# Mutating a minibinder against Moorena CheW

The target is the chemotaxis protein CheW from Moorena.

Target sequence: MKNNLIYSQLNDTHLSPNHKATSFLKLVVFRIDSINFAFPIECVNKVINYTTVYSSGLNDIGIAHIDDHEIPIIDLHRRLFKSSKISTSNPARFLLIAQNTMGEGFGIPVLKTPNLIEVSVSDIRTLPESFRQADTLGIASHVAVIPQENLSLTVFLLDVNQLLPWVSQSAKRG

Starting minibinder: MKVSKEELKKTVREEIEEQLKREGRDPSEITSRKPQLYALGAAYLYGPNEEFRKFFEKYQKEILEILKED

Backbone model:
């Protein structure tokens, strides 16, 4: 519910510049290969040490047992680059546990502890549909550019509803 | 079409390289398509090159199709 509201606010085009300039969002930022991705902190449950991930059936999705639940683990590097050889030199050190707007949990292996960065809502822009339709940009909904000394940090906000190819929460309703 | 496919590729490559430099990256080391496509999105949304923005809006479908081919 809060996750849905946050993304809705970012897409709201009638927000005045004054409101956007005074509104801030905390982003949990992590790197996959050379791309910086993020979730709003409200979508992140926790970051834990990497644990056993069981691979079965699917190429880029595994399963981990966390607190008596089976949680899908999404290998974003494999999804984006079709290969895990770049990411297989050492196992991932952490799992970033997040959830979609339906409350379904998932994990993402990361090599380093994610960073928490605050960004003004006015610095976040929506990706056009044409970019989202161009293959792998479909998993990202927004971009933020954060000043860093003499350079800029470009971060892509992931769409929490585009990471699981299936949705299994419907069993609860029916 | 007013612009050749080769001119589209050159214009897009140059803007992607400029965006990567703004991010502190070496364009010669970023050769895969995914990071280049992401850099293009950032260049379109945040880049200072307004002439490129107009160019991209005019040839958007052709440009994105070319990036799929590479």
């Amino acid at each position: 519910m809060k996750n849905n509201l946050i993304y809705s606010q970012l897409n709201d085009t009638h927000l005045s510049p004054n409101h956007k300039a005074t509104s801030f969002l905390k982003l949990v930022v992590f790197r996959i290969d050379s791309i910086n991705f993020a979730f709003p902190i409200e979508c992140v449950n926790k970051v834990i040490n990497y644990t056993t991930v069981y691979s079965s059936g699917l190429n880029d999705i595994g399963i981990a047992h966390i607190d008596d639940h089976e949680i899908p683990i999404i290998d974003l590097h494999r999804r984006l680059f079709k290969s895990s050889k770049i990411s297989t030199s050492n196992p991932a050190r952490f799992l970033l546990i997040a959830q979609n707007t339906m409350g379904e949990g998932f994990g993402i292996p990361v090599l380093k502890t994610p960073n928490l960065i605050e960004v003004s809502v006015s610095d976040i822009r929506t990706l056009p549909e044409s970019f989202r339709q161009a293959d792998t940009l479909g998993i990202a909904s927004h971009v933020a550019v954060i000043p860093q000394e003499n350079l800029s940090l470009t971060v892509f906000l992931l769409d929490v509803n585009q990471l699981l190819p299936w949705v299994s929460q419907s069993a609860k309703r029916g | 079409m007013k612009v050749s496919k080769e001119e589209l590729k050159k214009t897009v490559r140059e803007e992607i390289e400029e965006q990567l430099k703004r991010e502190g990256r070496d364009p010669s080391e970023i050769t895969s398509r995914k990071p280049q496509l992401y850099a293009l999105g950032a260049a379109y949304l945040y880049g200072p090159n307004e002439e490129f923005r107009k160019f991209f809006e005019k040839y958007q479908k052709e440009i994105l199709e070319i990036l799929k081919e590479d």

Every structure and every effect on binding described here comes from computational prediction, and none has been measured.

## E23→T, Y44→F, L45→Q and Y46→L

The first candidate combines E23→T, Y44→F, L45→Q and Y46→L, and is strongly disfavored by the calculation. It has no reliable bound pose, so only the old contacts can be read. In the starting binder, E23 hydrogen-bonds to target T154, and Y44 rests on target P128 and F131. Binder L45 lies against target L127, P128 and V143, while binder Y46 hydrogen-bonds to the target backbone at D123, R125 and V143. Any of these could be disturbed, and the blame cannot be divided. The starting design remains the parent sequence, the best so far and the basis for the next candidate.

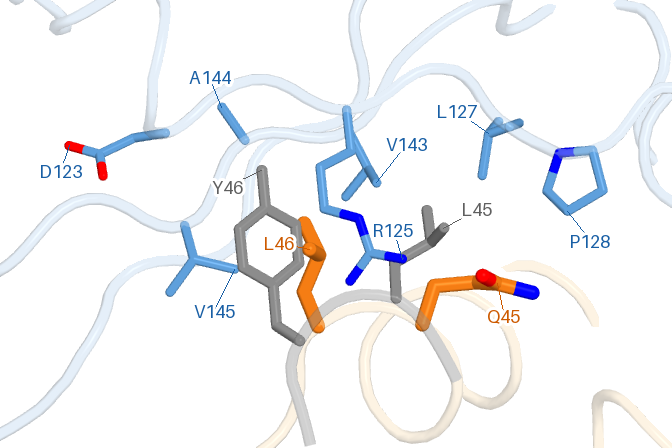
Binder Y46→L and L45→Q near target D123, R125, L127, P128 and V143 to V145, with old side chains gray, new ones orange and target residues blue. These views use one predicted model apiece and draw its polar contacts as dashes; the discussion ignores those that don't recur across predictions.

## K21→N, I30→Q, L40→F and L64→Q

With K21→N, I30→Q, L40→F and L64→Q, predicted binding is much weaker, and again no placement can be trusted. Binder K21 and I30 only graze the target in the parent sequence, but L40 and L64 both lean on target F131, and L64 also reaches target S130 and A134. A bulkier ring at 40 or a polar amide at 64 may fit this largely nonpolar patch poorly. None of these mutations is kept.

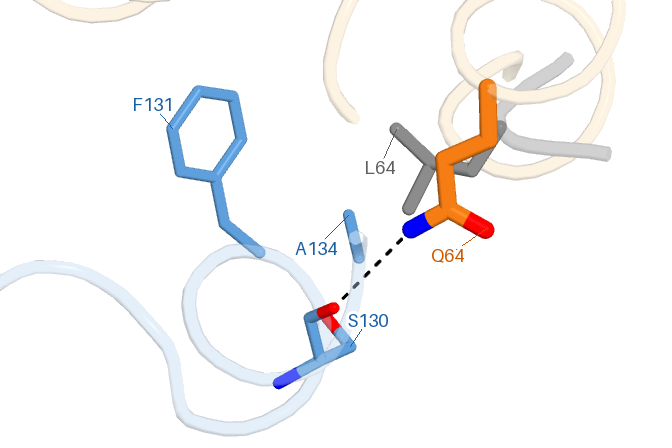
Binder L64→Q beside target S130, F131 and A134.

## F56→S, Q60→Y and L64→T

F56→S, Q60→Y and L64→T, all in the binder's third helix, are together expected to reduce affinity. Serine at 56 loses the contact that phenylalanine makes with target F131. Tyrosine at 60 still touches target S130 but lacks the glutamine's hydrogen bond, and threonine at 64 reaches only target A134. The small polar replacements probably leave F131 less well covered. The parent sequence stays as it is.

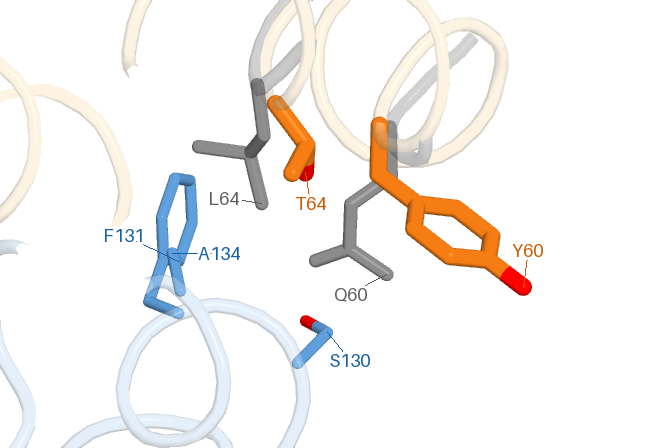
Binder L64→T and Q60→Y with target S130, F131 and A134.

## L64→F

On its own, L64→F is favored by the calculation. The phenylalanine keeps the leucine's contacts with target S130 and F131, though not with A134. The gain therefore seems to come from the quality of the fit, perhaps because one aromatic ring offers another a broad nonpolar face. This candidate becomes the parent sequence.

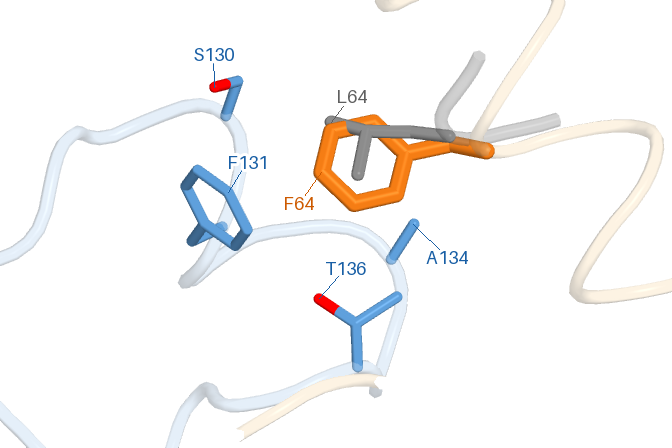
Binder L64→F next to target S130, F131, A134 and T136.

## Y46→F

Predicted binding is stronger with Y46→F. Removing the hydroxyl gives up hydrogen bonds to the target backbone at D123, R125 and V143, yet the ring stays against target R125, V143, A144 and V145 and also meets D123. A partly buried hydroxyl must shed water, and its hydrogen bonds here may not repay that cost. The ring appears to be the useful part, and F46 is carried forward.

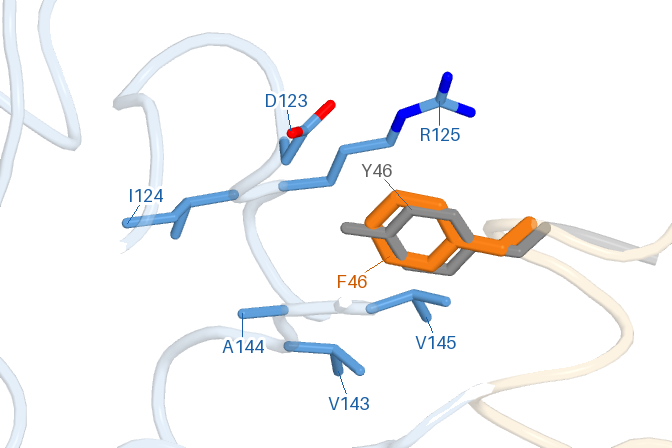
Binder Y46→F among target D123, I124, R125, V143, A144 and V145.

## K34→R

K34→R is expected to reduce affinity. In the parent sequence, the binder's lysine lies along target L80, F81 and T136. Arginine forms a salt bridge with target D135 and hydrogen-bonds to T136 and the L80 backbone, but no longer rests on F81. The added polar contacts may not make up for that lost nonpolar one. Lysine is retained.

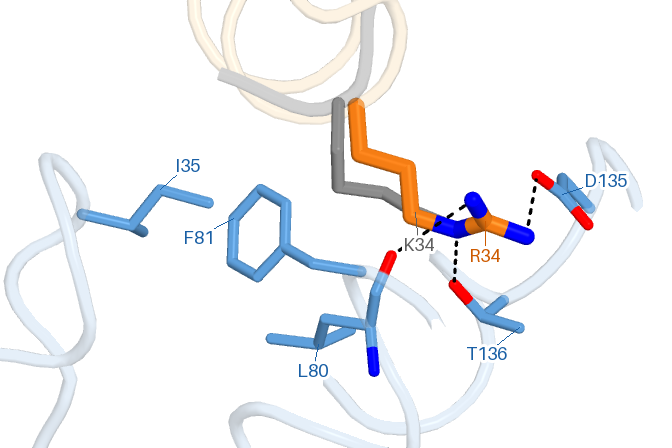
Binder K34→R with target I35, L80, F81, D135 and T136.

## K34→R, A39→L and G41→A

When K34→R comes with A39→L and G41→A, the calculation favors the candidate. This time binder R34 keeps contact with target F81 while pairing with D135 and hydrogen-bonding to the backbone of R79 and L80, despite the nearby positive charge of target K82. Binder A41 puts a methyl group against target F131 and F156, where glycine hardly reached F131. Position 39 has no lasting target contact before or after.

Elsewhere, binder Y38 gains target F81, binder A42 meets target T154, and binder E29 pairs with target R31, while binder E23, L40 and Y44 lose some packing. Since arginine alone was disfavored, its partners probably make the difference, by filling space at 41, steadying the helix, or both. All three mutations enter the parent sequence.

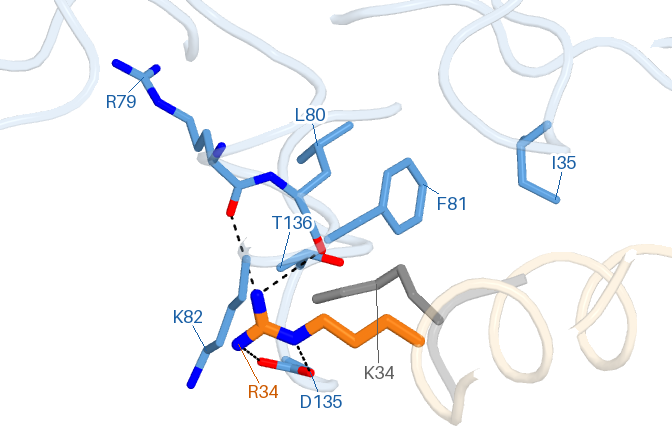
Binder K34→R with target I35, R79, L80, F81, K82, D135 and T136.

## P35→Q, A41→T, F52→L and F55→L

The combination of P35→Q, A41→T, F52→L and F55→L is expected to enhance affinity. Glutamine at binder position 35 gives up the proline's contact with target I35, keeps target F81, and adds a hydrogen bond to target D33 that proline cannot donate. Binder T41 touches target F131 and F156, as alanine did. Positions 52 and 55 stay clear of the target, so any effect there is presumably through the binder's own fold. The new hydrogen bond is a plausible contributor but is not tested separately. The whole set is carried forward.

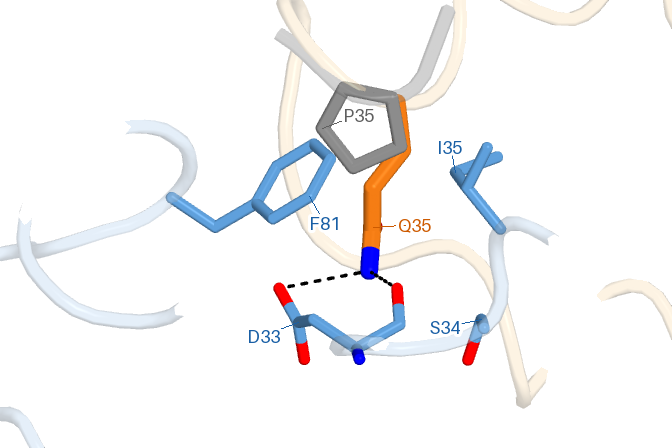
Binder P35→Q near target D33, S34, I35 and F81.

## Q19→R, E23→I and R25→Q

For Q19→R, E23→I and R25→Q, predicted binding is far weaker, and the model finds no dependable pose. In the parent sequence, binder Q19 and E23 both hydrogen-bond to target T154, and binder R25 to the backbone of target S34. Isoleucine's side chain cannot hydrogen-bond, and arginine at 19 changes both reach and charge. Neutralizing position 25 should relieve repulsion from target R31, but any such benefit is hidden. The candidate is dropped.

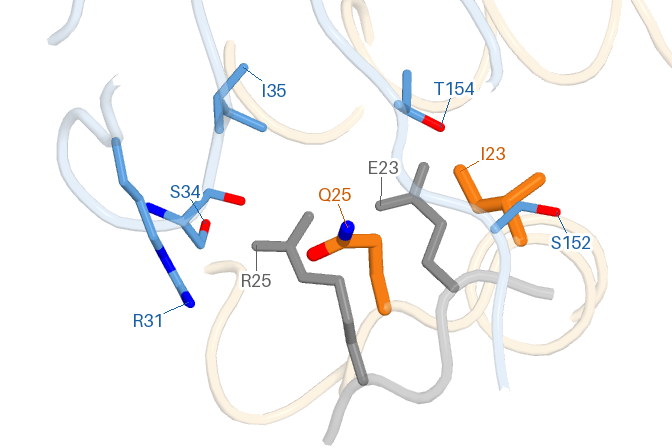
Binder R25→Q and E23→I with target R31, S34, I35, S152 and T154.

## Q35→H, L45→A, F46→E and F64→L

The calculation strongly disfavors Q35→H, L45→A, F46→E and F64→L together. Binder H35 preserves the hydrogen bond to target D33, and binder A45 preserves the backbone bond to target R125, though it no longer packs there. Glutamate at 46 hydrogen-bonds to target S152 but, of the ring's former neighbors, keeps only V145. Leucine at 64 comes away from the target, and binder Y38 and Q60 lose hydrogen bonds to target T136 and S130. Thinner nonpolar packing at several sites is the likely cost. The parent sequence is unchanged.

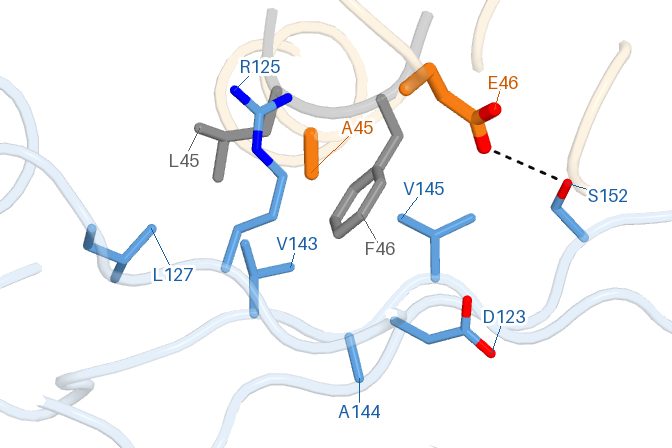
Binder F46→E and L45→A with target D123, R125, L127, V143 to V145 and S152.

## Y38→V

The single mutation Y38→V is expected to reduce affinity sharply. The binder's tyrosine sits among target I35, F37, F81, L137 and F156 and hydrogen-bonds to target T136, including its backbone. Valine reaches only I35 and F156 and has no hydroxyl. This pocket appears to need a large ring, and may value the polar tip too, although the mutation removes both at once. Y38 stays.

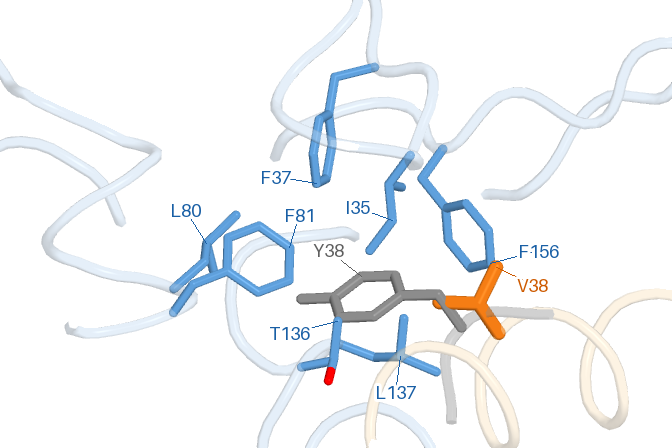
Binder Y38→V amid target I35, F37, L80, F81, T136, L137 and F156.

## K21→F, E29→Q, R34→V and F46→L

Predicted binding is much weaker with K21→F, E29→Q, R34→V and F46→L. Binder positions 21 and 29 lose only glancing contacts. Binder V34 still touches target L80, F81 and T136, but cannot form the salt bridge to D135 or the hydrogen bond to the L80 backbone. Binder L46 keeps target V143 to V145 but falls short of D123 and R125, and binder Y38 loses a hydrogen bond to target T136. The shorter side chains at 34 and 46 are the likeliest causes. Nothing is carried forward.

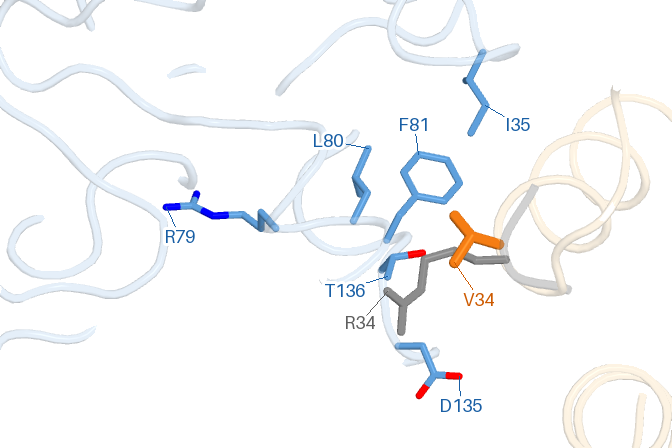
Binder R34→V with target I35, R79, L80, F81, D135 and T136.

## F64→Y

F64→Y is disfavored by the calculation. In the current parent sequence, binder F64 touches target F131 and A134, whereas tyrosine keeps only A134 and gains no hydrogen bond to the target. The hydroxyl may shift the ring away from F131. As at position 46, the predictions prefer the plain ring, and F64 is retained.

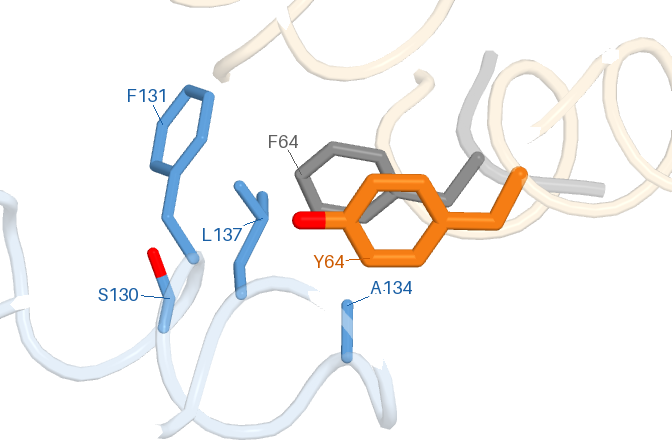
Binder F64→Y beside target S130, F131, A134 and L137.

## Q19→L, R22→A and L39→F

Q19→L, R22→A and L39→F are expected to reduce affinity greatly. Binder position 19 loses its hydrogen bond to target T154, position 22 its backbone bond to target S152, and position 39 a faint touch on target I35. Alanine could make the same backbone bond as arginine, so its loss suggests that the first helix has shifted relative to the target. New contacts from the second helix to target P128, A134 and L137 do not compensate, and the parent sequence stands.

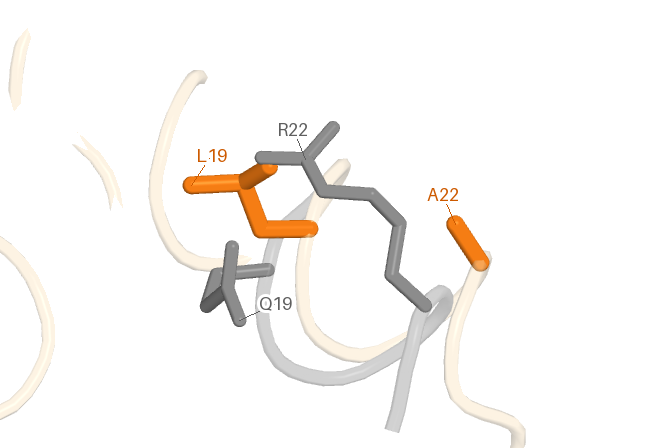
Binder R22→A and Q19→L, with the parent binder superimposed on the candidate's pose and no target residues drawn.

## E23→T

With E23→T alone, predicted binding is far weaker. The binder's glutamate hydrogen-bonds to target T154, while the shorter threonine merely brushes target L151. The backbone bond from binder R22 to target S152 also disappears, as does the packing of binder R25 on target S34. E23 thus seems to hold the end of the first helix in place. The same mutation may have contributed to the first candidate's result, though the parent differed. Glutamate is kept.

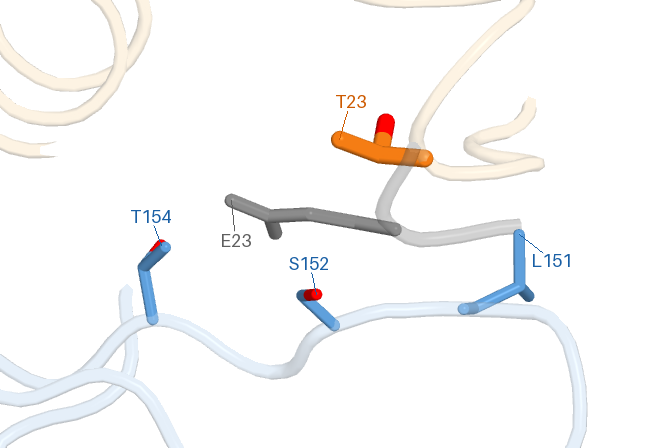
Binder E23→T near target L151, S152 and T154.

## I30→N

I30→N leaves predicted binding essentially unchanged. The isoleucine, in a binder loop, only skims target S34, and asparagine makes no persistent contact. Binder R25 also stops packing on that serine, with no evident penalty. This peripheral position seems to tolerate a polar side chain, but the parent sequence keeps I30.

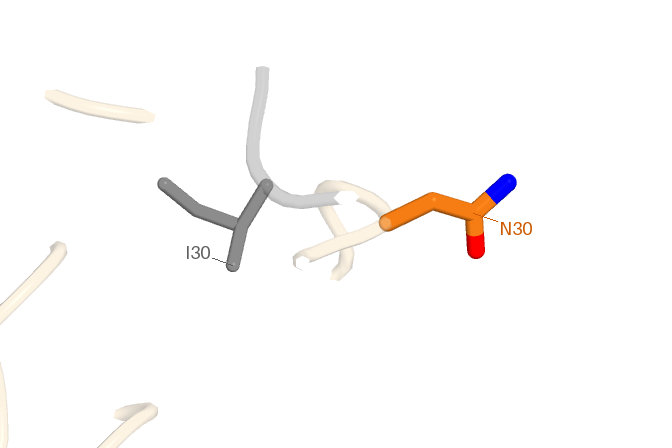
Binder I30→N, with the parent binder overlaid on the candidate's pose and no target residues drawn.

## The resulting design

The best design carries K34→R, P35→Q, A39→L, G41→T, Y46→F, F52→L, F55→L and L64→F. Its predicted binding is far stronger than that of the starting design, and its interface is modelled with confidence.

Final sequence: MKVSKEELKKTVREEIEEQLKREGRDPSEITSRRQQLYLLTAAYLFGPNEELRKLFEKYQKEIFEILKED

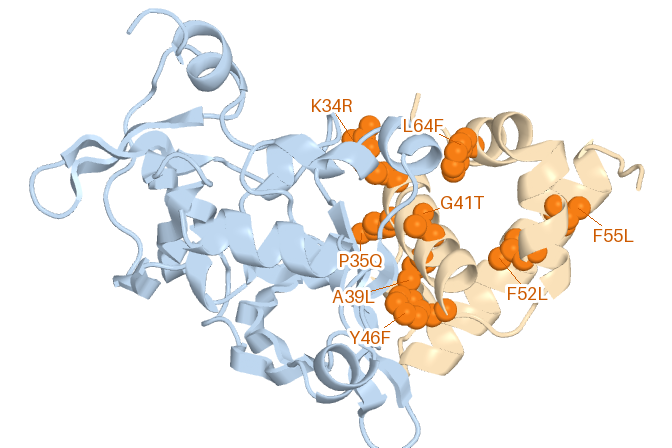
The whole final complex, with the target pale blue, the binder pale orange and side chains that differ from the start as orange spheres.

## What the predictions favor against CheW

The predictions favor aromatic side chains at three binder positions: tyrosine at 38, in the pocket formed by target I35, F37, F81, L137 and F156; phenylalanine at 46, against target R125 and V143 to V145; and phenylalanine at 64, beside target F131. Binder T41, Y44 and F56 also cover F131, and L45 lies on target V143, though their roles are seen only in combined mutations.

Around this core, the calculation favors polar side chains long enough to reach their partners. Glutamate at binder position 23, bonded to target T154, has the clearest support. Binder Q19 at target T154, Q35 at target D33 and Q60 at target S130 fit the same pattern, without individual tests. Arginine at 34 pairs with target D135, but is favored only in company with the mutations at 39 and 41.

The predictions argue against replacing Y38 or E23 with short, branched side chains, adding a hydroxyl to the rings at 46 or 64, and, less directly, putting small or polar residues in place of the large nonpolar ones facing target F131 and V143. Extra hydrogen bonds do not guarantee stronger predicted binding, particularly when nonpolar contact is lost in exchange.